# Designing an antibody Fv against a DUF3303 domain-containing protein

The target is a DUF3303 domain-containing protein from Chloroflexota: MRFHIKGQHSPENCFSGHGLTSPVSNWPERCKELGIDFVAGGACNPEHSIFMLVETDDMDKITELVNPVLGRFVYEVTPVRAVV

The starting Fv, numbered sequentially along each chain: VH: QVQLVQSGAEVKKPGSSVKVSCKASGGLFIYSHFSWVRQAPGQGLEWMGSISPLDGETNYAQKFQGRVTITADESTSTAYMELSSLRSEDTAVYYCARGSVLYFSHWGQGTLVTVSS VL: DIQMTQSPSSVSASVGDRVTITCRASQGILNDLNWYQQKPGKAPKLLIYAASYLQSGVPSRFSGSGSGTDFTLTISSLQPEDFATYYCQQTYSYYTFGQGTKVEIK

Predicted starting complex, target first:
């Protein structure tokens, strides 16, 4: 099943302002470790938001993927149908 | 599956430099996050710096700014840490760590660097 | 810099005891706090991330709690293999480790 994941954080909790790199660059490795198929991902820096498009049959894996960032991000997880 | 194997122990003189390697296997190297953490004998853990291989972005602890250089080589799946102007207080075990920006889930075996005249 | 202060510096306990280690941040760090275990001569091992989430393969007797400035690692029933030094680490702004807490089994 395919999921669109959108995360958004406040400007004061931005990773780059705290000597950290964006978690977006690391998501393909996190997905591989969890057995989640990473389809696409990106960031919209002006909106302080990130998105992922992933595939998994196990919703608990999505929770495990986002757990490390729950203190910084508000997430929206939406099941979607693949058109192609 | 993820493994980190570091270069061997080194003995260095004050004023010299050391470059420690960290060979990674498993995972997706360019999407990794690598950090270097040292531990002086009988002391705690001290973060030195980190790198994201995808874009080469580095972050260094202020204490080491100007003395430490962290690099990554995708072709060999190897991260490096170079510390210059060595002093006796730089004697420590140097660890590489891998994981996410927010936690270090895998660690190398450590590299003892001894600085003595 | 964010300073991390652990308490106590050491504890001596018996197998089966409940052990509690605290970690205090010099400023609010949300839940961006990890716990590591280190045995003599070994690399650290991640136990807890994001204050309360158990790393895969870590026994359920380990738990973490707290947010903001005050955090706790609890070992519900101490085992012989838990003899080690424990470090907290903040990841809110750069990375800072606590000074460590040595757990000795009598």
């Amino acid at each position: 099943m395919r999921f669109h994941i959108k995360g958004q954080h406040s400007p004061e909790n931005c990773f780059s302002g705290h000597g950290l790199t964006s978690p977006v660059s690391n998501w393909p490795e996190r997905c591989k470790e969890l057995g989640i198929d990473f389809v696409a991902g990106g960031a919209c820096n002006p909106e302080h938001s990130i998105f992922m498009l992933v595939e998994t049959d196990d919703m608990d894996k999505i929770t495990e993927l986002v757990n490390p960032v729950l203190g910084r991000f508000v997430y929206e997880v939406t099941p979607v149908r693949a058109v192609v | 599956q993820v493994q980190l194997v570091q270069s061997g122990a080194e003995v260095k003189k004050p004023g010299s430099s050391v470059k420690v390697s960290c060979k990674a296997s498993g995972g997706l190297f360019i999407y990794s996050h690598f950090s270097w953490v040292r531990q002086a004998p009988g002391q705690g853990l001290e973060w030195m710096g980190s790198i994201s291989p995808l874009d080469g972005e580095t972050n260094y602890a202020q204490k080491f700014q100007g003395r430490v250089t962290i690099t990554a080589d995708e072709s060999t799946s190897t991260a490096y840490m170079e510390l210059s102007s060595l002093r006796s207080e730089d004697t420590a075990v140097y660890y590489c760590a891998r994981g996410s920006v927010l936690y270090f889930s895998h660690w190398g075996q450590g590299t003892l660097v001894t600085v003595s005249s | 810099d964010i300073q991390m202060t652990q308490s106590p510096s050491s504890v001596s306990a018996s197998v089966g005891d409940r052990v509690t280690i605290t970690c205090r941040a010099s400023q609010g760090i949300l839940n961006d706090l990890n716990w590591y275990q280190q045995k003599p001569g070994k690399a650290p091992k991640l136990l807890i991330y994001a204050a309360s989430y158990l790393q895969s393969g870590v026994p359920s007797r380990f738990s973490g709690s707290g947010s903001g400035t005050d955090f706790t690692l609890t070992i519900s029933s101490l085992q012989p293999e838990d003899f080690a030094t424990y470090y907290c680490q903040q990841t809110y702004s750069y990375y800072t480790f606590g000074q460590g807490t040595k757990v000795e089994i009598k």

All structures and outcomes here are computed, and none has been tested by experiment.

## Heavy-chain L28M, E57Y and G99K

With heavy-chain L28M, E57Y and G99K installed, the Fv is predicted to be a far inferior binder. In the starting design, our current lead, Leu28 in CDR-H1 rests against target Pro28, Glu29 and Lys32. Glu57 in CDR-H2 touches target Thr21, and the Gly99 backbone in CDR-H3 hydrogen-bonds to target Asn26. The variant has no reliable pose, so we cannot tell which mutation does the damage.

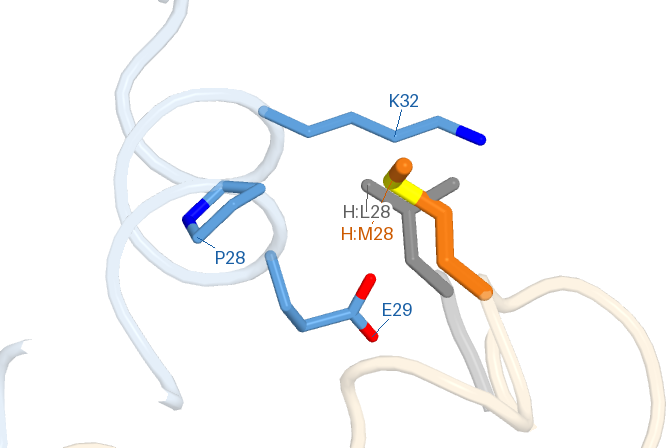
Heavy-chain L28M beside target Pro28, Glu29 and Lys32, with the old side chain gray, the new one orange and the target blue. The close-ups each come from a single predicted structure, whose polar contacts are dashed; some don't hold up in repeat predictions, and the text doesn't count them.

## Heavy-chain G99P and light-chain L30V

For the variant with heavy-chain G99P and light-chain L30V, predicted affinity is far lower than the current lead's. Again, no dependable complex emerges. Leu30 in CDR-L1 only grazes the target, which makes proline the likelier cause: it restricts the CDR-H3 backbone and lacks an amide hydrogen.

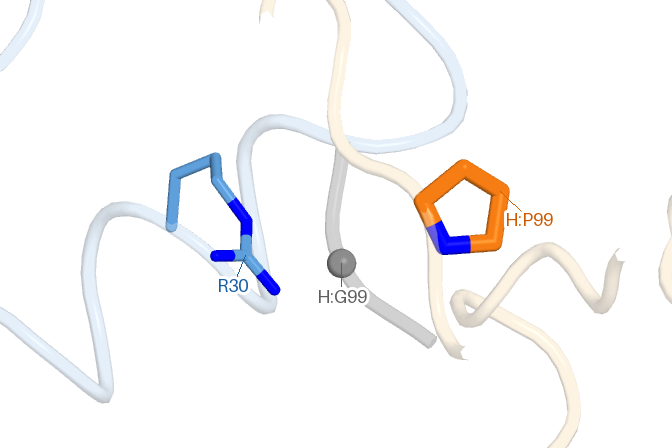
Heavy-chain G99P near target Arg30, overlaid on the lead's pose.

## Heavy-chain L102Q and light-chain Y94T

If you make heavy-chain L102Q and light-chain Y94T, predicted binding goes up. In CDR-H3, Gln102 keeps leucine's contacts with target Phe15 and Pro68 but loses Val69. In CDR-L3, Thr94 gives up contact with target Gly19 while keeping the backbone hydrogen bond to His18, which needs no aromatic ring. Elsewhere, heavy-chain Asn59 gains a hydrogen bond to target Thr21, which may contribute. This variant becomes the current lead.

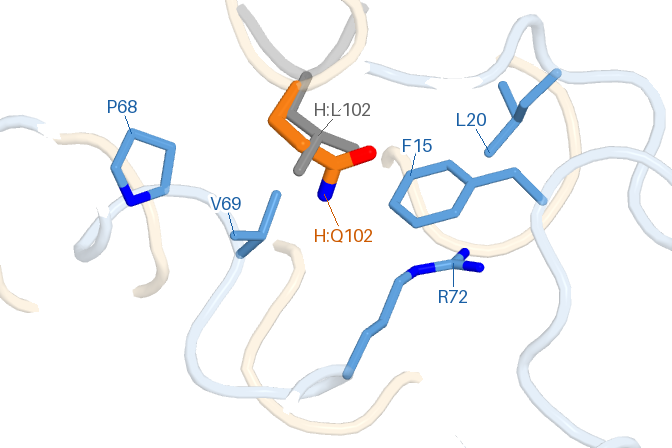
Heavy-chain L102Q among target Phe15, Leu20, Pro68, Val69 and Arg72.

## Heavy-chain G99E with light-chain N31V and D32Q

Adding heavy-chain G99E and light-chain N31V and D32Q gives a superior predicted binder. In CDR-L1, Val31 trades a hydrogen bond to the target's Gly71 backbone for hydrophobic contact with Leu70. Gln32 replaces a salt bridge to target Arg72 with a hydrogen bond and contact along that side chain.

Heavy-chain Glu99 loses glycine's bond to target Asn26 and only brushes it, so position 99 can evidently hold a side chain. Heavy-chain His33 now engages target Thr21, Ser25 and Asn26. Meanwhile, heavy-chain Ser32 loses its bond to target Glu29, and heavy-chain Val101 leaves target Phe15 and Leu20. Credit for this rearrangement cannot be divided, and all three mutations are carried forward.

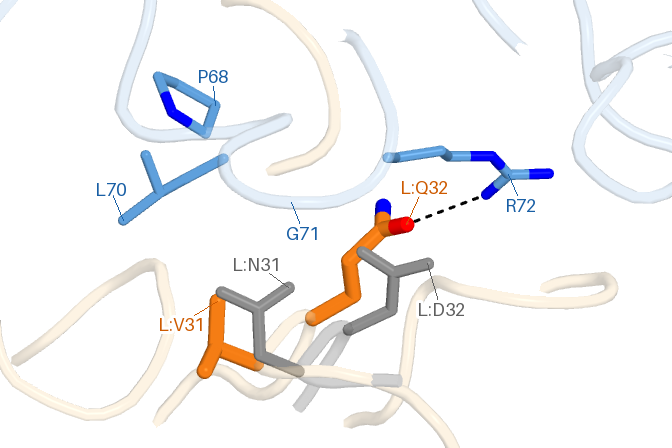
Light-chain D32Q and N31V with target Pro68, Leu70, Gly71 and Arg72.

## Heavy-chain Y103R and light-chain Y53F

With heavy-chain Y103R and light-chain Y53F, predicted affinity is higher than the current lead's. Tyr103 in CDR-H3 hydrogen-bonds to target Arg30 and touches Pro68. Arginine keeps the Pro68 contact and forms a salt bridge with target Glu33, although it sits near the like charge of Arg30.

In CDR-L2, Phe53 retains target Asn67 and adds Leu70, a suitable neighbor for a nonpolar ring. Light-chain Tyr92 gains a hydrogen bond to the target's Glu12 backbone, while heavy-chain Ser100 loses one to target Arg30. Both mutations join the lead.

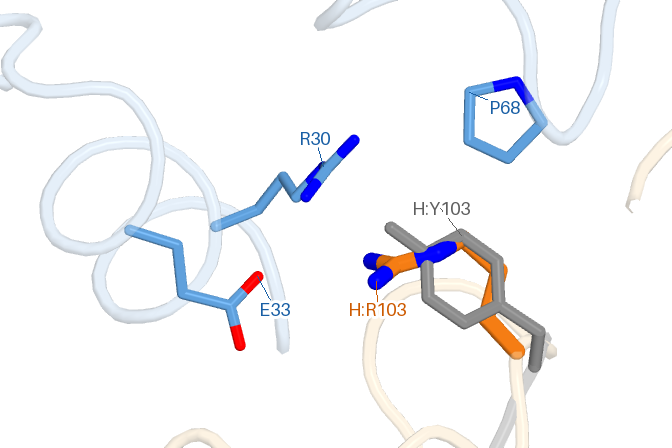
Heavy-chain Y103R with target Arg30, Glu33 and Pro68.

## Heavy-chain R103Y and light-chain S93K

If you make heavy-chain R103Y and light-chain S93K, predicted binding goes down. Restoring tyrosine recovers hydrogen bonds to target Arg30 but forfeits position 103's salt bridge to Glu33. In CDR-L3, Lys93 still touches target His18 but lacks serine's hydrogen bond to it. The result fits a preference for arginine at 103, though either loss could be responsible. The lead is unchanged.

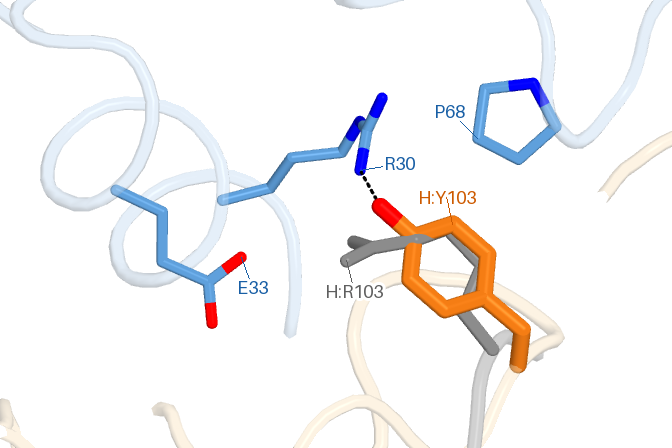
Heavy-chain R103Y beside target Arg30, Glu33 and Pro68.

## Heavy-chain L28Y and S100N

With heavy-chain L28Y and S100N installed, the Fv is predicted to be a roughly equivalent binder. Tyr28 reproduces leucine's contacts, including the backbone hydrogen bond to target Glu29, so the ring appears to add little. Asn100 in CDR-H3 exchanges serine's bond to target Glu33 for one to the Asn26 backbone, and leans on target Glu29 and Arg30. The trade seems about even, and neither mutation is kept.

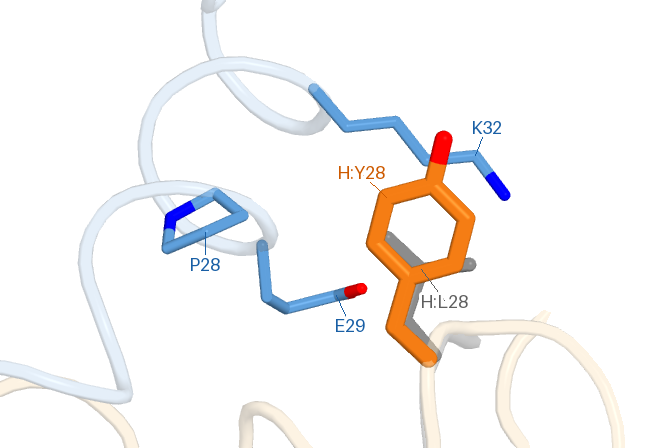
Heavy-chain L28Y with target Pro28, Glu29 and Lys32.

## Heavy-chain G27R and light-chain F53A

For heavy-chain G27R with light-chain F53A, predicted affinity is lower than the current lead's. Gly27 in CDR-H1 scarcely reaches target Glu29, and arginine there brings positive charge close to target Lys32. Ala53 is too short to maintain the ring's contacts with target Asn67 and Leu70. Repulsion and lost surface are both plausible costs, and the lead stays.

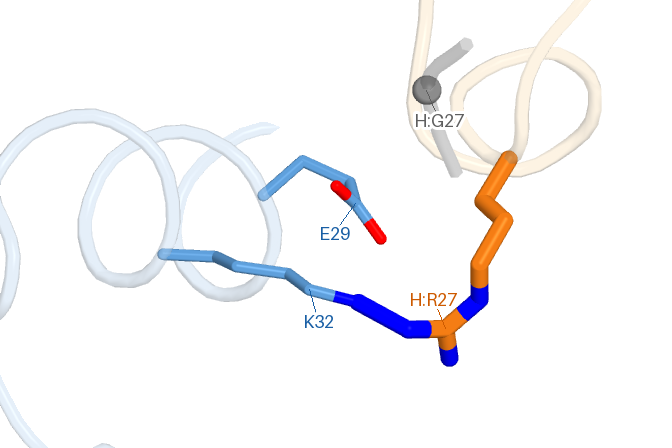
Heavy-chain G27R near target Glu29 and Lys32.

## Heavy-chain H33F and light-chain F53Y

If you make heavy-chain H33F and light-chain F53Y, predicted binding falls sharply. The variant cannot be placed on the target with confidence. Earlier leads tolerate light-chain Tyr53, so suspicion falls on CDR-H1. There, His33 sits against target Thr21 and Asn26 and hydrogen-bonds to Ser25, a bond that a phenyl ring cannot supply.

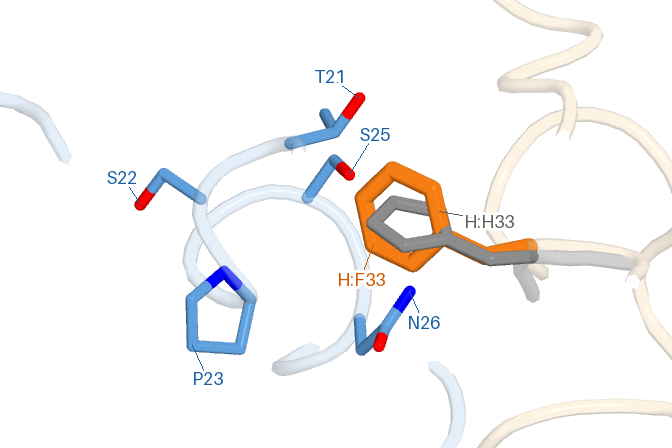
Heavy-chain H33F overlaid on the lead's pose, with target Thr21, Ser22, Pro23, Ser25 and Asn26.

## Heavy-chain G27S and S100G with light-chain Y92N

Installing heavy-chain G27S and S100G with light-chain Y92N yields a far inferior predicted binder. Tyr92 in CDR-L3 hydrogen-bonds to target Asn13 and the Glu12 backbone, and its side chain lies against target His18 and Arg72. Asparagine keeps only the bond from its own backbone to Arg72. Heavy-chain Gly100 loses the bond to target Glu33, while Ser27 remains peripheral. Losing the tyrosine probably costs most, but it is not tested alone.

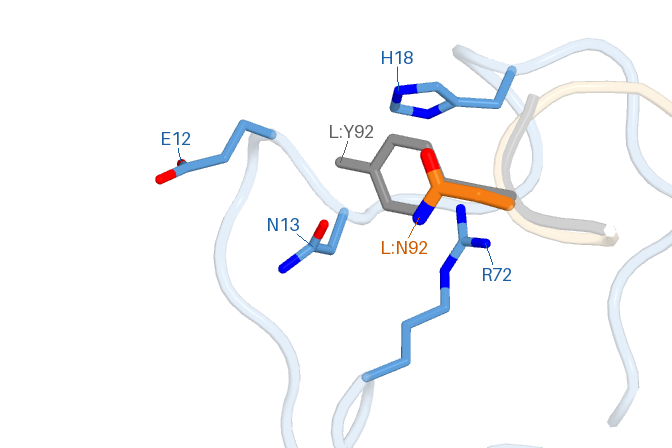
Light-chain Y92N with target Glu12, Asn13, His18 and Arg72.

## Light-chain T91V and Y92Q

The variant with light-chain T91V and Y92Q has far lower predicted affinity than the current lead. Val91 gains a backbone hydrogen bond to target Arg72, which threonine only skims. Gln92 hydrogen-bonds to target Asn13 and Arg72 but loses Glu12 and the ring's close fit against His18 and Arg72. Light-chain Leu30 and Gln32 also let go of target Arg72, suggesting that the tyrosine helps organize this whole patch.

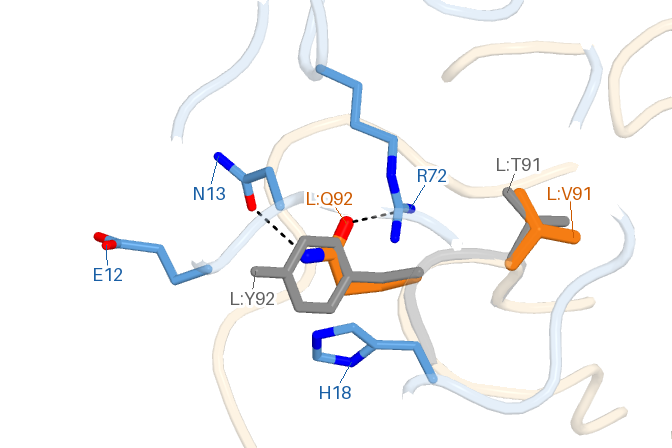
Light-chain Y92Q and T91V beside target Glu12, Asn13, His18 and Arg72.

## Heavy-chain N59Y and light-chain Y92D

If you make heavy-chain N59Y and light-chain Y92D, predicted binding goes down. Tyr59 in CDR-H2 extends its contacts to target Ser16 but drops the hydrogen bond to Thr21. Asp92 forms a salt bridge with target Arg72, yet loses Glu12, Asn13 and His18. Once more, light-chain Leu30 and Gln32 disengage from Arg72. The new charge pair or added heavy-chain contacts may explain why this decline is milder than with the other replacements of Tyr92.

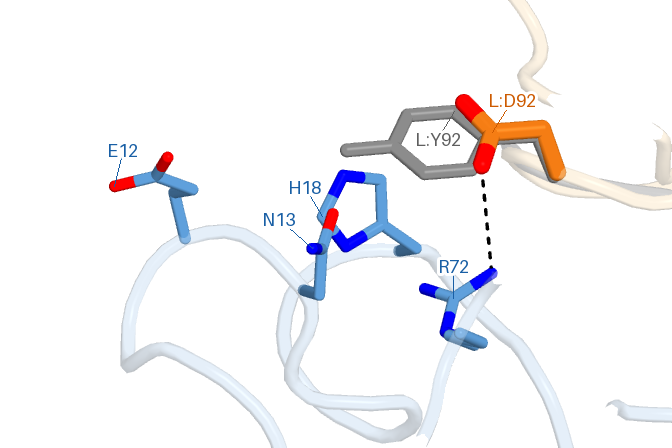
Light-chain Y92D among target Glu12, Asn13, His18 and Arg72.

## Heavy-chain L28I and H33D

With heavy-chain L28I and H33D installed, the Fv is predicted to be a far inferior binder. No trustworthy pose is available to inspect. Position 28 accepts tyrosine, although branched isoleucine could behave differently. Aspartate at 33 is short and charged, and may fail to span target Thr21, Ser25 and Asn26. Taken with the H33F variant, this hints that histidine's shape and polarity both matter.

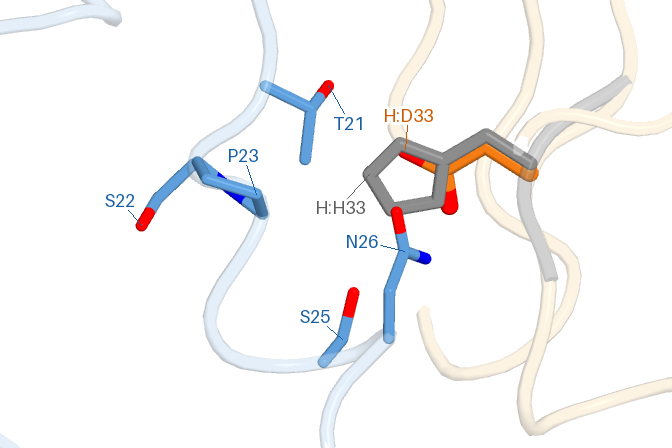
Heavy-chain H33D laid over the lead's pose, with target Thr21, Ser22, Pro23, Ser25 and Asn26.

## Heavy-chain S32D, R98M and R103S

For heavy-chain S32D, R98M and R103S, predicted affinity is far lower than the current lead's. The modelled complex is too uncertain to read. In the lead, Arg98 in CDR-H3 pairs with target Glu29 and Glu33, and Arg103 also pairs with Glu33. The variant removes both positive charges and puts an acid at CDR-H1 position 32, near target Glu29. Electrostatic mismatch is a reasonable inference.

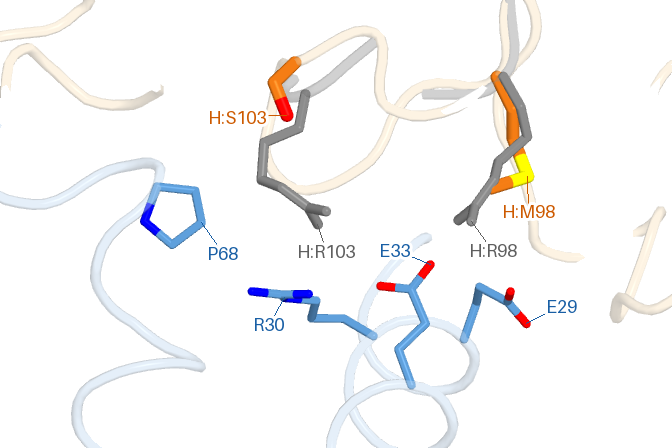
Heavy-chain R98M and R103S overlaid on the lead's pose, with target Glu29, Arg30, Glu33 and Pro68.

## Heavy-chain S100T and light-chain L30Y

If you make heavy-chain S100T and light-chain L30Y, predicted binding goes down. Thr100 keeps the hydrogen bond to target Glu33 and adds contact with Glu29. Tyr30 keeps target Arg72, reaches Gly71 and hydrogen-bonds to Asn13. Light-chain Tyr92 does lose its bond to the target's Glu12 backbone, but the contacts do not clearly explain the decline. Neither mutation is kept.

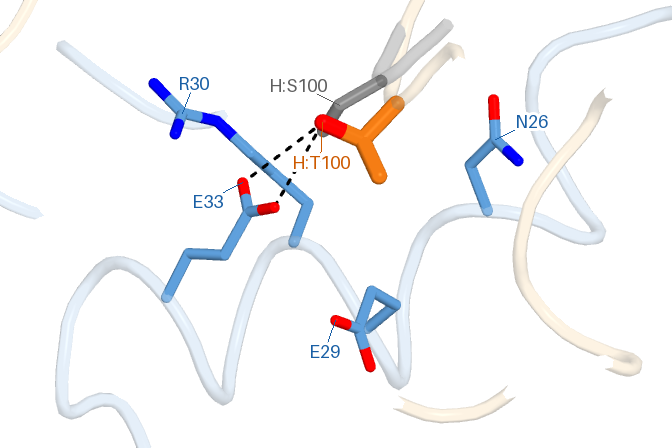
Heavy-chain S100T with target Asn26, Glu29, Arg30 and Glu33.

## The resulting design

The best design carries heavy-chain G99E, L102Q and Y103R, and light-chain N31V, D32Q, Y53F and Y94T. It is predicted to bind far better than the start, and its interface is modelled with confidence.

Its sequence is: VH: QVQLVQSGAEVKKPGSSVKVSCKASGGLFIYSHFSWVRQAPGQGLEWMGSISPLDGETNYAQKFQGRVTITADESTSTAYMELSSLRSEDTAVYYCARESVQRFSHWGQGTLVTVSS VL: DIQMTQSPSSVSASVGDRVTITCRASQGILVQLNWYQQKPGKAPKLLIYAASFLQSGVPSRFSGSGSGTDFTLTISSLQPEDFATYYCQQTYSTYTFGQGTKVEIK

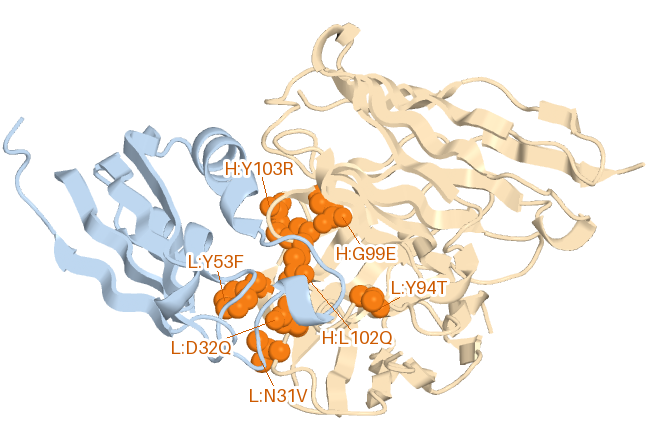
The whole final complex, with the target pale blue, the binder pale orange and side chains that differ from the start as orange spheres.

## What this target wants from a binder

The predictions favor positive charge facing target Glu29 and Glu33, supplied by heavy-chain Arg98 and Arg103, with a hydrogen-bonding side chain at heavy-chain 100. They favor heavy-chain His33 against target Thr21, Ser25 and Asn26, with heavy-chain Asn59 also bonding to Thr21. Heavy-chain 28 accepts leucine or tyrosine over target Pro28, Glu29 and Lys32.

On the light chain, they favor tyrosine at 92 to bridge target Glu12, Asn13, His18 and Arg72, supported by light-chain Gln32 and Ser93. Nonpolar light-chain Val31 and Phe53 suit target Leu70.

The predictions argue against replacing heavy-chain His33 or light-chain Tyr92, stripping the CDR-H3 arginines, or placing positive charge near target Lys32. Proline or lysine at heavy-chain 99 and alanine at light-chain 53 also look risky. Because every variant combines mutations, these preferences at individual positions remain inferences.